The binder covers a patch of strands and neighbouring loops on a TfoX N-terminal domain-containing protein from the Terrabacteria group, where hydrophobic side chains lie among charged and polar ones.

Target sequence: MELQALRQHLEEAAEQAAPGVPLSFRAMFGGLAAYAYGQVFASLSDVGLALKLPAQAQAALLEEAGAKRLQYDPGSPPSKQYVVVPEGFLARPEALAPWVKASLEHVAGLPPKARRR

Starting nanobody: QVQLVESGGGLVQAGGSLRLSCAASESISRLYRMGWFRQAPGPEREFVATIRLRTGSTYYRNSVKGRFTISRDNAKNTVYLQMNNMKPEDTAVYYCAADLSEGGDINPDDIYWGQGTQVTVSS

The two are predicted to dock like this:
């Protein structure tokens, strides 16, 4: 799926999940990183849409067929924080929005990250 | 702290070639990955190519596959982008980038950026 389509689906689900919360996007190796509350909460790439989630939500999402831990190539360790959503959720805001909501709530509680200099 | 310096930009006719270089201030074998991004006027910076420095694995945005090649020279602490069969849509400022984070960790604010080099493809 194209990056612009992934971005549009994420924006639609985020508006349903948390209306009026501003999103921003930054270039990242392999695609885009999505921000809310000054925190990265999602990755958009040729691997799909991955959400940063707390451990219990990661486990719950991974039970869905087609969900997987974010992994850009077989030689990299899988992410301990990000789960790729099933492709079937992307065009269905009601299926995607609960997971986007969980991700946004998770990152809203994180402390600001100090930038490395 | 990693410093990155790009060189090799310039003006090229459509169908031509350029080679960009990115020299790192420390051994690139100590970095997780390096790569190239580009930014045309107005749009956001976009990913172009990456190389994982431990394995040599490469990954490209689809629009540059078969035309661009990323490579490295560990002895010179340098990563290269060979750009062949260039098109006007490749016109952008090209940025070298480096990351210490392992794959699957997403920390865009921890990416080290060069200052960029202008590439212009005339039609």
């Amino acid at each position: 799926m194209e990056l612009q389509a992934l971005r549009q689906h994420l924006e639609e689900a985020a508006e349903q999940a948390a209306p009026g919360v501003p999103l921003s996007f930054r270039a990242m190796f392999g695609g885009l990183a999505a921000y809310a509350y000054g925190q990265v909460f999602a990755s958009l790439s040729d691997v799909g849409l991955a959400l940063k989630l707390p451990a219990q939500a990661q486990a719950a999402l991974l039970e869905e067929a087609g969900a997987k831990r974010l992994q850009y190539d077989p030689g990299s360790p899988p992410s301990k924080q990000y789960v790729v959503v099933p492709e079937g959720f992307l065009a269905r805001p009601e299926a995607l929005a609960p997971w986007v909501k969980a991700s946004l709530e998770h990152v809203a509680g994180l402390p600001p990250k100090a930038r490395r200099r | 702290q990693v410093q990155l310096v790009e060189s090799g930009g310039g003006l090229v006719q459509a169908g031509g070639s350029l080679r960009l270089s990115c020299a790192a201030s420390e051994s690139i074998s100590r970095l997780y990955r390096m790569g190239w991004f580009r930014q045309a006027p107005g749009p956001e910076r976009e990913f172009v190519a990456t190389i994982r420095l431990r394995t040599g694995s490469t990954y490209y945005r689809n629009s540059v596959k078969g035309r661009f090649t990323i490579s490295r020279d560990n002895a010179k602490n340098t990563v290269y982008l060979q750009m062949n069969n260039m098109k006007p849509e490749d016109t952008a400022v090209y940025y070298c980038a480096a990351d210490l984070s392992e794959g699957g960790d997403i920390n865009p604010d921890d990416i080290y950026w060069g200052q960029g080099t202008q590439v212009t493809v005339s039609s």

Every structure here is computed, and every statement about binding is a prediction from a modelled interface, not a measurement. Numbering runs sequentially along each chain, without an antibody scheme. Each variant is made from, and compared with, the best design so far, called the incumbent. Mutations are always in the binder.

## Variant 1

What happens when D105M replaces an acidic CDR3 residue with methionine?

Result: Predicted binding is weaker. The aspartate only grazes target Q81, and the variant has no reliable pose, so the contacts do not explain the loss.

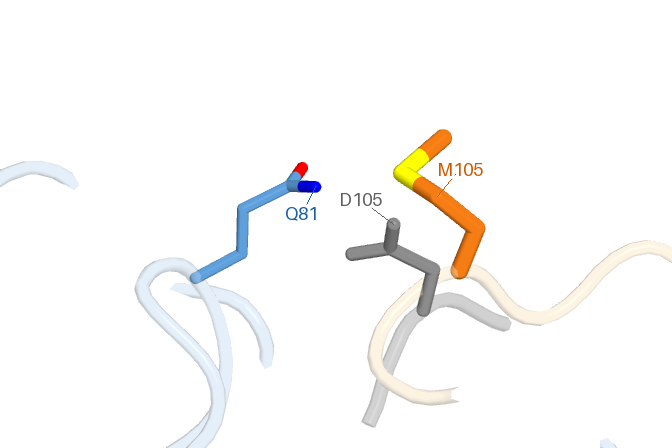
D105M is shown near target Q81, with the old side chain gray, the new one orange and target residues blue. Only one of the repeated predictions is pictured each time, with dashes for its possible hydrogen bonds; only those that persist from model to model count as bonds in the text.

## Variant 2

How does CDR3 respond to P108F with Y112Q?

Result: Predicted affinity is about the same, and the starting design stays. Binder P108 rests against target A33, Y35 and V40. In a shifted pose, the larger phenylalanine leaves target Y35 and reaches M28, S43, Y72 and Y82, while binder I106 loses target M28 and V40. Y112Q gives up a hydrogen bond to target R116. Gains and losses may cancel.

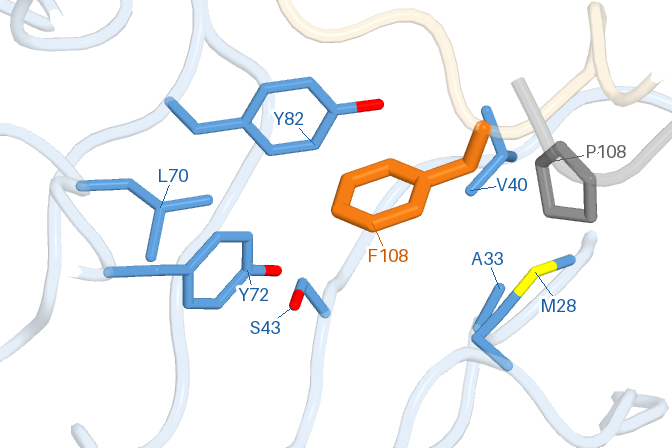
P108F is shown among target M28, A33, V40, S43, Y72 and Y82.

## Variant 3

What do Y32R in CDR1 and D109Y in CDR3 do together?

Result: Predicted binding is much weaker. In the incumbent, Y32 hydrogen-bonds to target S76, and D109 forms salt bridges with target R26 and R115. The variant cannot be placed confidently. Removing an acid from beside two arginines is a plausible cost, though either mutation could be responsible.

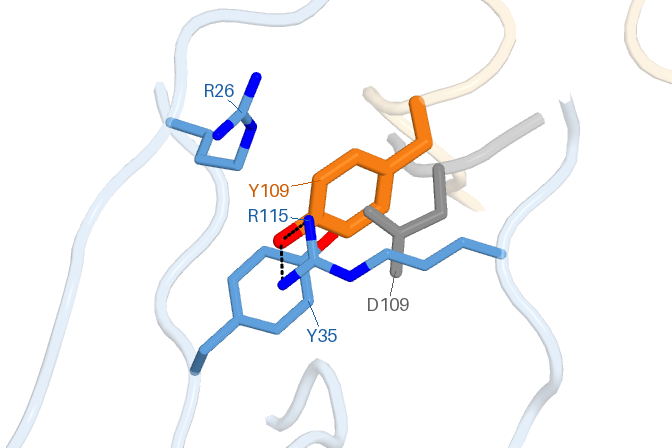
D109Y is shown with target R26, Y35 and R115.

## Variant 4

What about D109I alone?

Result: Predicted affinity is lower. No dependable pose emerges, but isoleucine cannot form the aspartate's salt bridges to target R26 and R115. This basic patch appears to prefer a negative charge to a hydrocarbon.

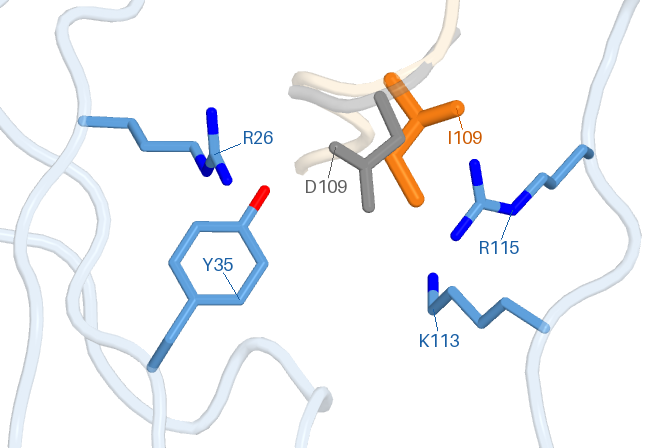
D109I is shown with target R26, Y35, K113 and R115.

## Variant 5

What follows when I106V shortens a CDR3 side chain by one carbon?

Result: Predicted binding is stronger, and this variant becomes the incumbent. Valine keeps the isoleucine's contacts with target M28, V40, S43 and Y82 but lets go of L70. Elsewhere, binder D110 settles against target R116. The smaller branched side chain may let the loop sit more comfortably on this largely hydrophobic surface.

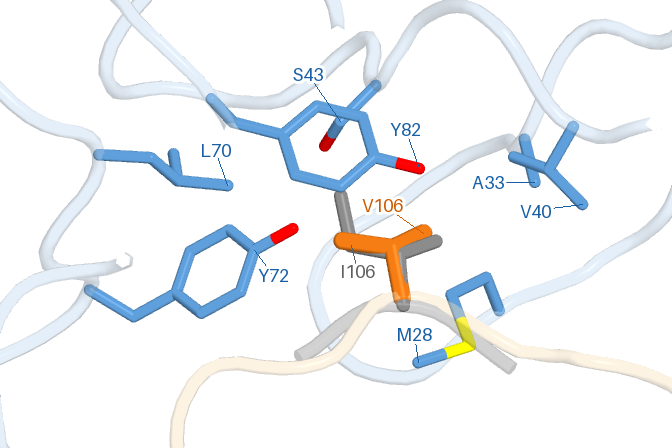
I106V is shown among target M28, V40, S43, L70 and Y82.

## Variant 6

How does D109Y fare alongside Y32F?

Result: Predicted affinity is far lower. Binder position 32 only brushes target S76 with either ring. At 109, tyrosine lies against target R26, Y35 and R115, replacing the aspartate's salt bridge to R26 and hydrogen bond to Y35. Packing seems a poor substitute for those polar bonds, although Y32F may contribute.

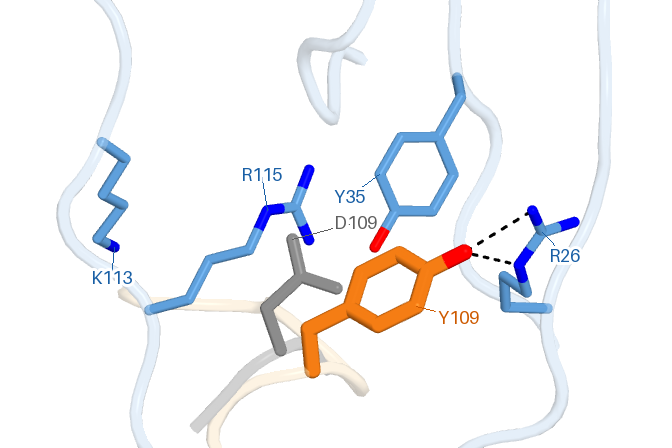
D109Y is shown beside target R26, Y35, K113 and R115.

## Variant 7

What comes of pairing N107L with D109Q in CDR3?

Result: The pair makes predicted binding much weaker. The model offers no trustworthy pose. Leucine cannot make the asparagine's hydrogen bond to target K113, and glutamine, though polar, lacks the charge to form a salt bridge with target R26. Either loss could matter.

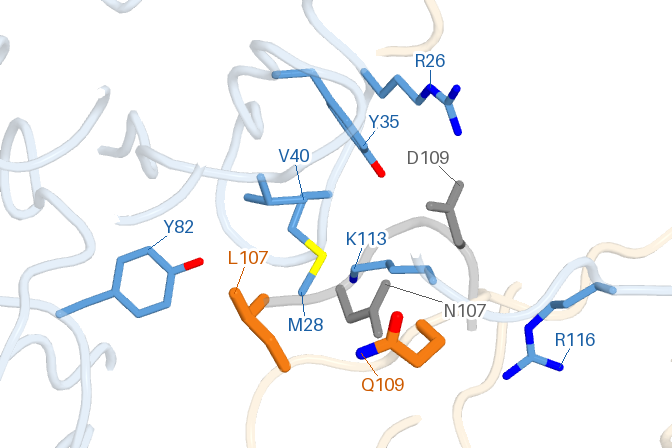
D109Q and N107L are laid onto the earlier design's pose, near target R26, Y35, K113 and R116.

## Variant 8

What if G35M gives a CDR1 glycine a long side chain?

Result: Predicted affinity is much lower. The glycine lightly touches target F29, a ring surrounded in the starting design by binder R33, F37, F47 and others. Methionine may take up room the ring needs, but the variant's placement is too uncertain to show this.

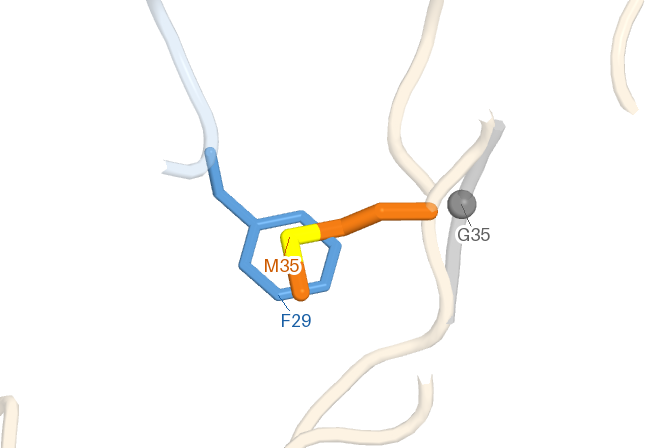
G35M is laid onto the earlier design's pose beside target F29.

## Variant 9

How do N107T and Y112W affect CDR3?

Result: Predicted binding is weaker. The hydrogen bond from binder N107 to target K113 disappears, as does the faint contact of binder Y112 with target R116. Neither new side chain finds a steady partner, and binder D110 stops packing against target R116. The hold on this basic stretch seems to loosen.

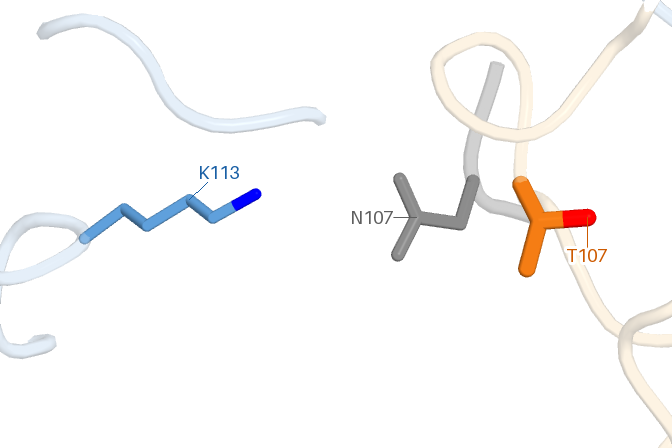
N107T is shown with target K113.

## Variant 10

What is the effect of R33Y in CDR1 with T55S in CDR2?

Result: Predicted affinity drops far lower. Binder R33 lies against target F29, whereas T55 only skims target G75. Arginine's long chain and flat charged tip suit an aromatic neighbour, and tyrosine may not reproduce that fit. There is no reliable pose to check.

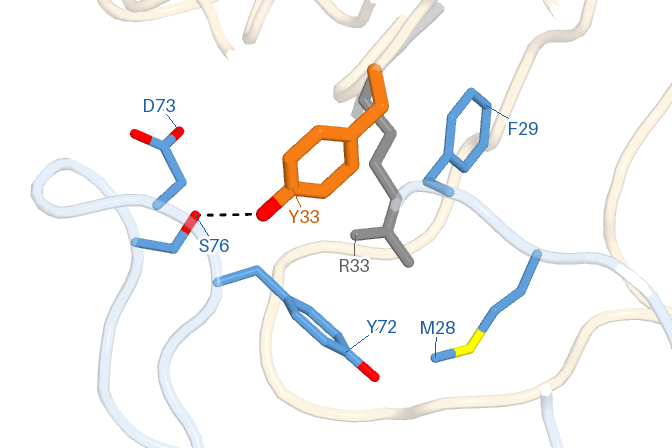
R33Y is shown with target M28, F29, Y72, D73 and S76.

## Variant 11

And if T55S is paired with R33A?

Result: Predicted binding is again much weaker, with no settled pose. Alanine removes most of the side chain that meets target F29. Losing the arginine is a likely explanation for both variants, but they also share T55S, so the cause is not isolated.

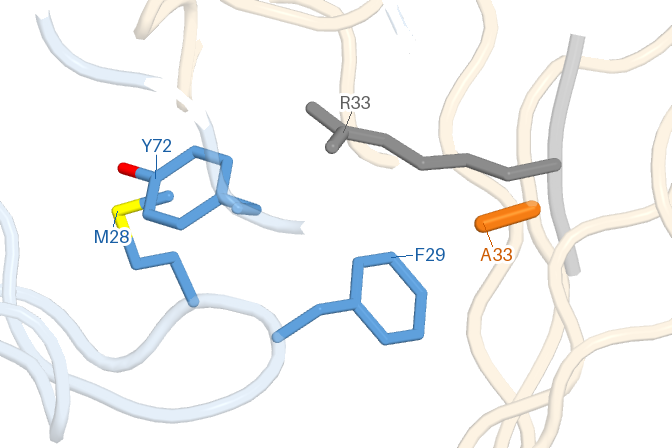
R33A is shown with target M28, F29 and Y72.

## Variant 12

What does D110P do in CDR3?

Result: Predicted affinity is lower. The aspartate's packing and salt bridge with target R116 give way to a proline contact with target F29. Meanwhile binder A97 and I111 lose that ring, and binder V106 loses target M28. Proline's restricted backbone may reshape the loop.

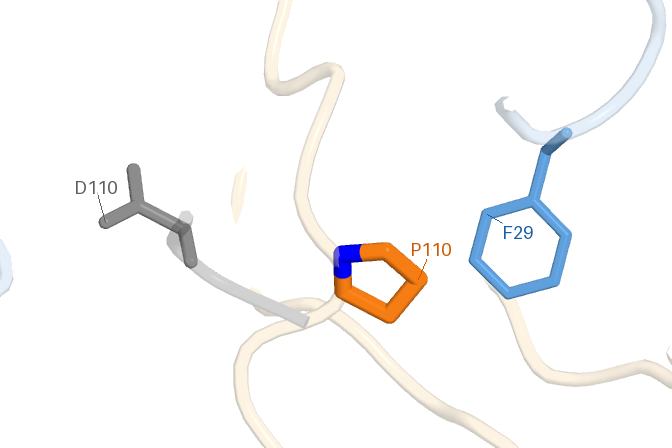
D110P is shown beside target F29, with the old binder laid onto the new pose.

## Variant 13

How do D110F and Y112P fare together?

Result: They make predicted binding weaker. Both original residues touch target R116, the aspartate through a salt bridge and the tyrosine only faintly, and neither replacement holds a steady contact. New interactions elsewhere, including a salt bridge from binder R54 to target D73, apparently do not compensate.

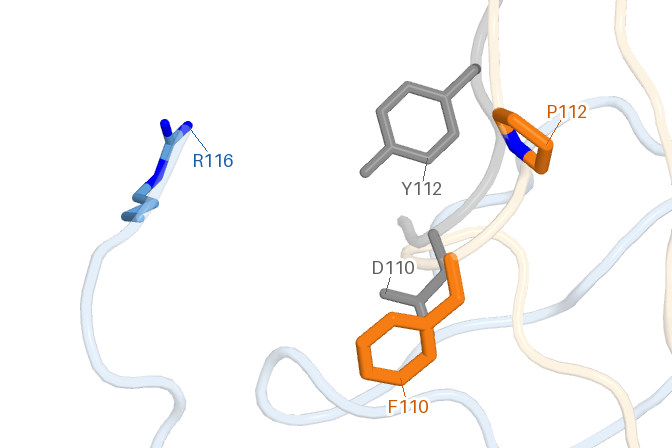
D110F and Y112P are shown with target R116.

## Variant 14

What happens with two tyrosines, R52Y in CDR2 and D110Y in CDR3?

Result: Predicted binding is much stronger, and both mutations join I106V in the incumbent. Where the arginine hardly reaches target S76, binder Y52 packs against target Y72 and D73. Binder Y32 and T55 gain hydrogen bonds to target S76 and D73, respectively. Binder Y110 still leans on target R116, without the salt bridge.

The broad ring at 52 may seat CDR2 against the target loop, while an aromatic face at 110 can suit an arginine. Neither mutation is tested alone, so the credit cannot be divided.

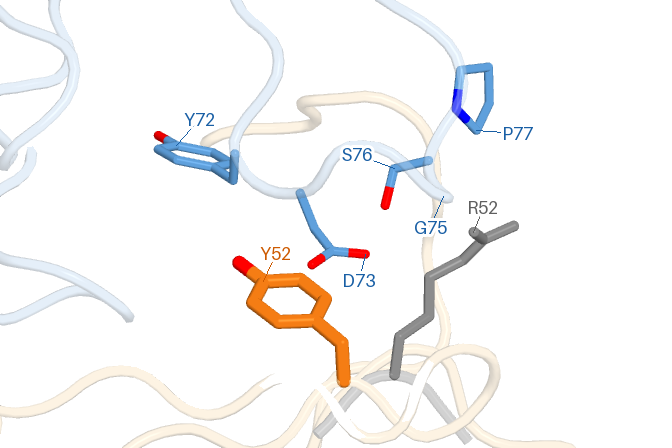
R52Y is shown with target Y72, D73, G75, S76 and P77.

## Variant 15

What does Y59N change in CDR2?

Result: Predicted affinity is far lower. The tyrosine hydrogen-bonds to target D73, while asparagine makes no lasting contact, probably because it is too short. Hydrogen bonds from binder Y32 to target S76 and from binder D109 to target Y35 also vanish.

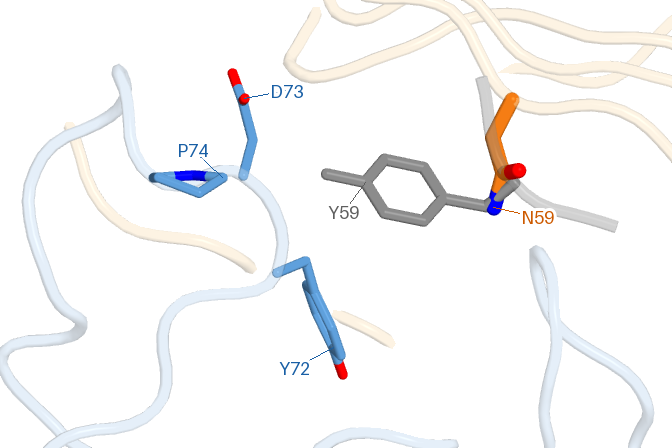
Y59N is shown with target Y72, D73 and P74.

## Variant 16

How does V106Y fare in CDR3?

Result: Predicted binding is far weaker. Valine nestles against target V40, S43, Y72 and Y82, but tyrosine only grazes target P77 and S79. The pose shifts, and binder P108 loses target M28 and A33. The ring appears too bulky for the valine's site.

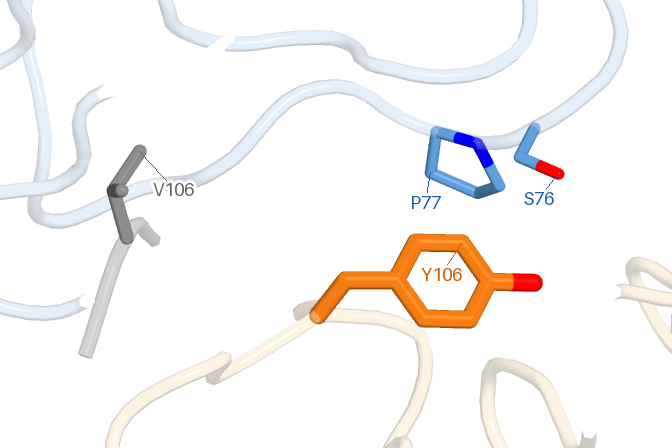
V106Y is shown near target S76 and P77, with the old binder laid onto the new pose.

## Variant 17

What do S101N and G104V do to CDR3?

Result: Predicted affinity is higher, and both are carried forward. Binder position 101 has no steady target contact before or after, and G104V gives up a light touch on target P77 and S79. The contacts do not explain the gain. Replacing glycine might stiffen the loop, but that is conjecture.

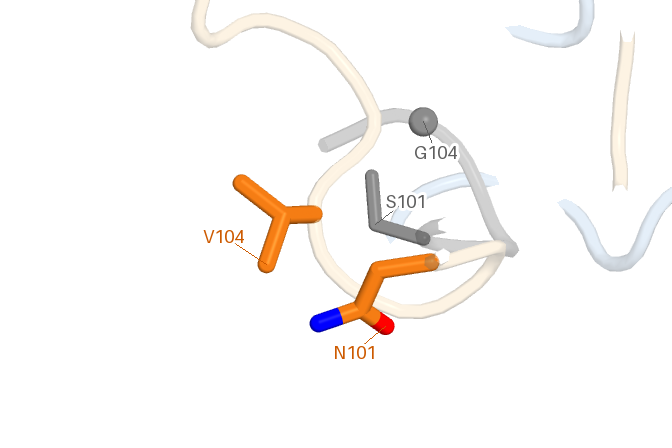
G104V and S101N are shown with the old binder laid onto the new pose and no target residue close enough to draw.

## Variant 18

What follows from P108W in CDR3?

Result: Predicted binding is weaker. Proline fits against target R26, M28, A33 and Y35, and tryptophan keeps only R26. Since phenylalanine is tolerated alongside Y112Q in an earlier design, the trouble may be tryptophan's particular size or shape.

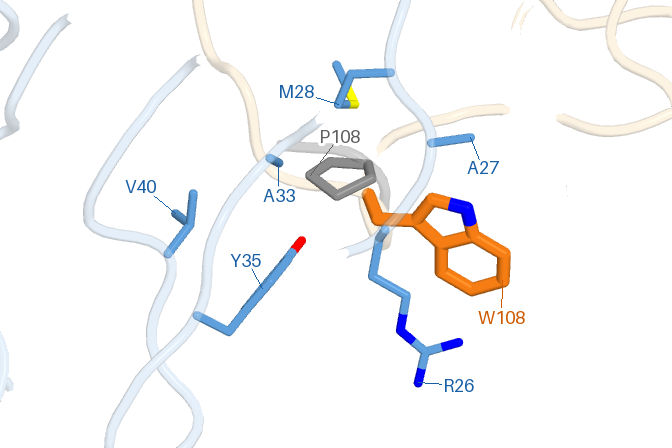
P108W is shown among target R26, A27, M28, A33, Y35 and V40.

## Variant 19

What if V106I restores the original isoleucine?

Result: Predicted affinity is essentially unchanged, so valine stays. Isoleucine keeps target V40, Y72 and Y82 and trades S43 for M28, while binder D105 gains a salt bridge to target K52. Valine's earlier advantage seems to depend on the rest of the design.

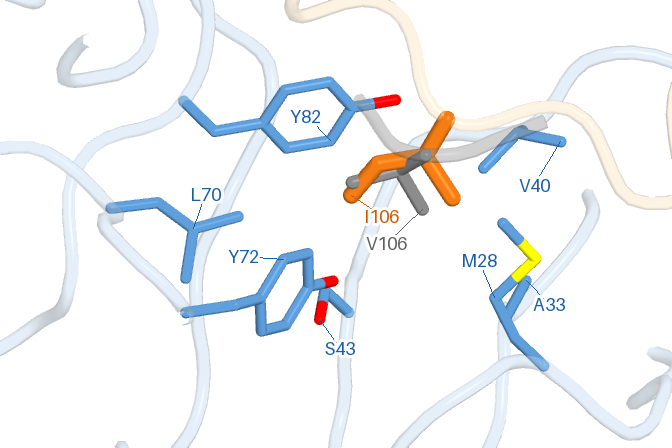
V106I is shown among target M28, V40, S43, Y72 and Y82.

## Which design comes out best?

The final incumbent carries R52Y, S101N, G104V, I106V and D110Y. Its predicted binding is much stronger than that of the starting nanobody, and its interface is modelled with confidence.

Final sequence: QVQLVESGGGLVQAGGSLRLSCAASESISRLYRMGWFRQAPGPEREFVATIYLRTGSTYYRNSVKGRFTISRDNAKNTVYLQMNNMKPEDTAVYYCAADLNEGVDVNPDYIYWGQGTQVTVSS

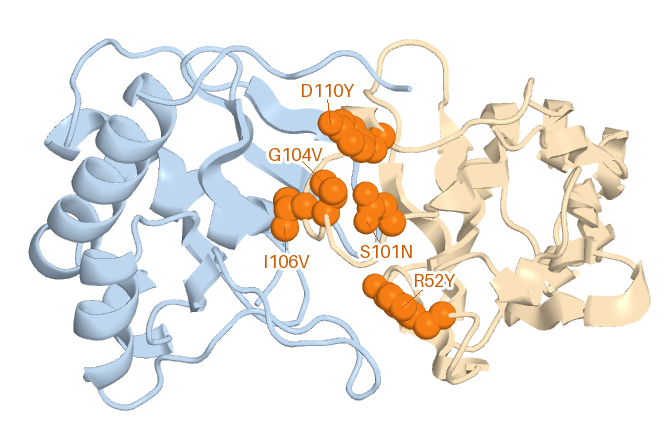
The final complex shows the target in pale blue, the binder in pale orange and the side chains that differ from the start as orange spheres.

## What does this target want from a binder?

The predictions favor a close enclosure for target F29, built from binder R33, F37, F47, A97, D99 and I111, with glycine kept at binder position 35. On the target's strands, they favor valine or isoleucine at binder 106, against target V40, Y72 and Y82, and a compact proline at binder 108.

The favored polar contacts fall in two areas. Binder D109 pairs with target R26 and K113 and hydrogen-bonds to target Y35. Target D73 receives hydrogen bonds from binder T55, S57 and Y59, with binder Y52 packed alongside. That tyrosine, together with binder Y110, accompanies the largest predicted gain.

The predictions argue against uncharged residues at binder 109, methionine at 35 or 105, asparagine at 59, tyrosine at 106, tryptophan at 108, proline at 110, and replacing R33 together with T55S.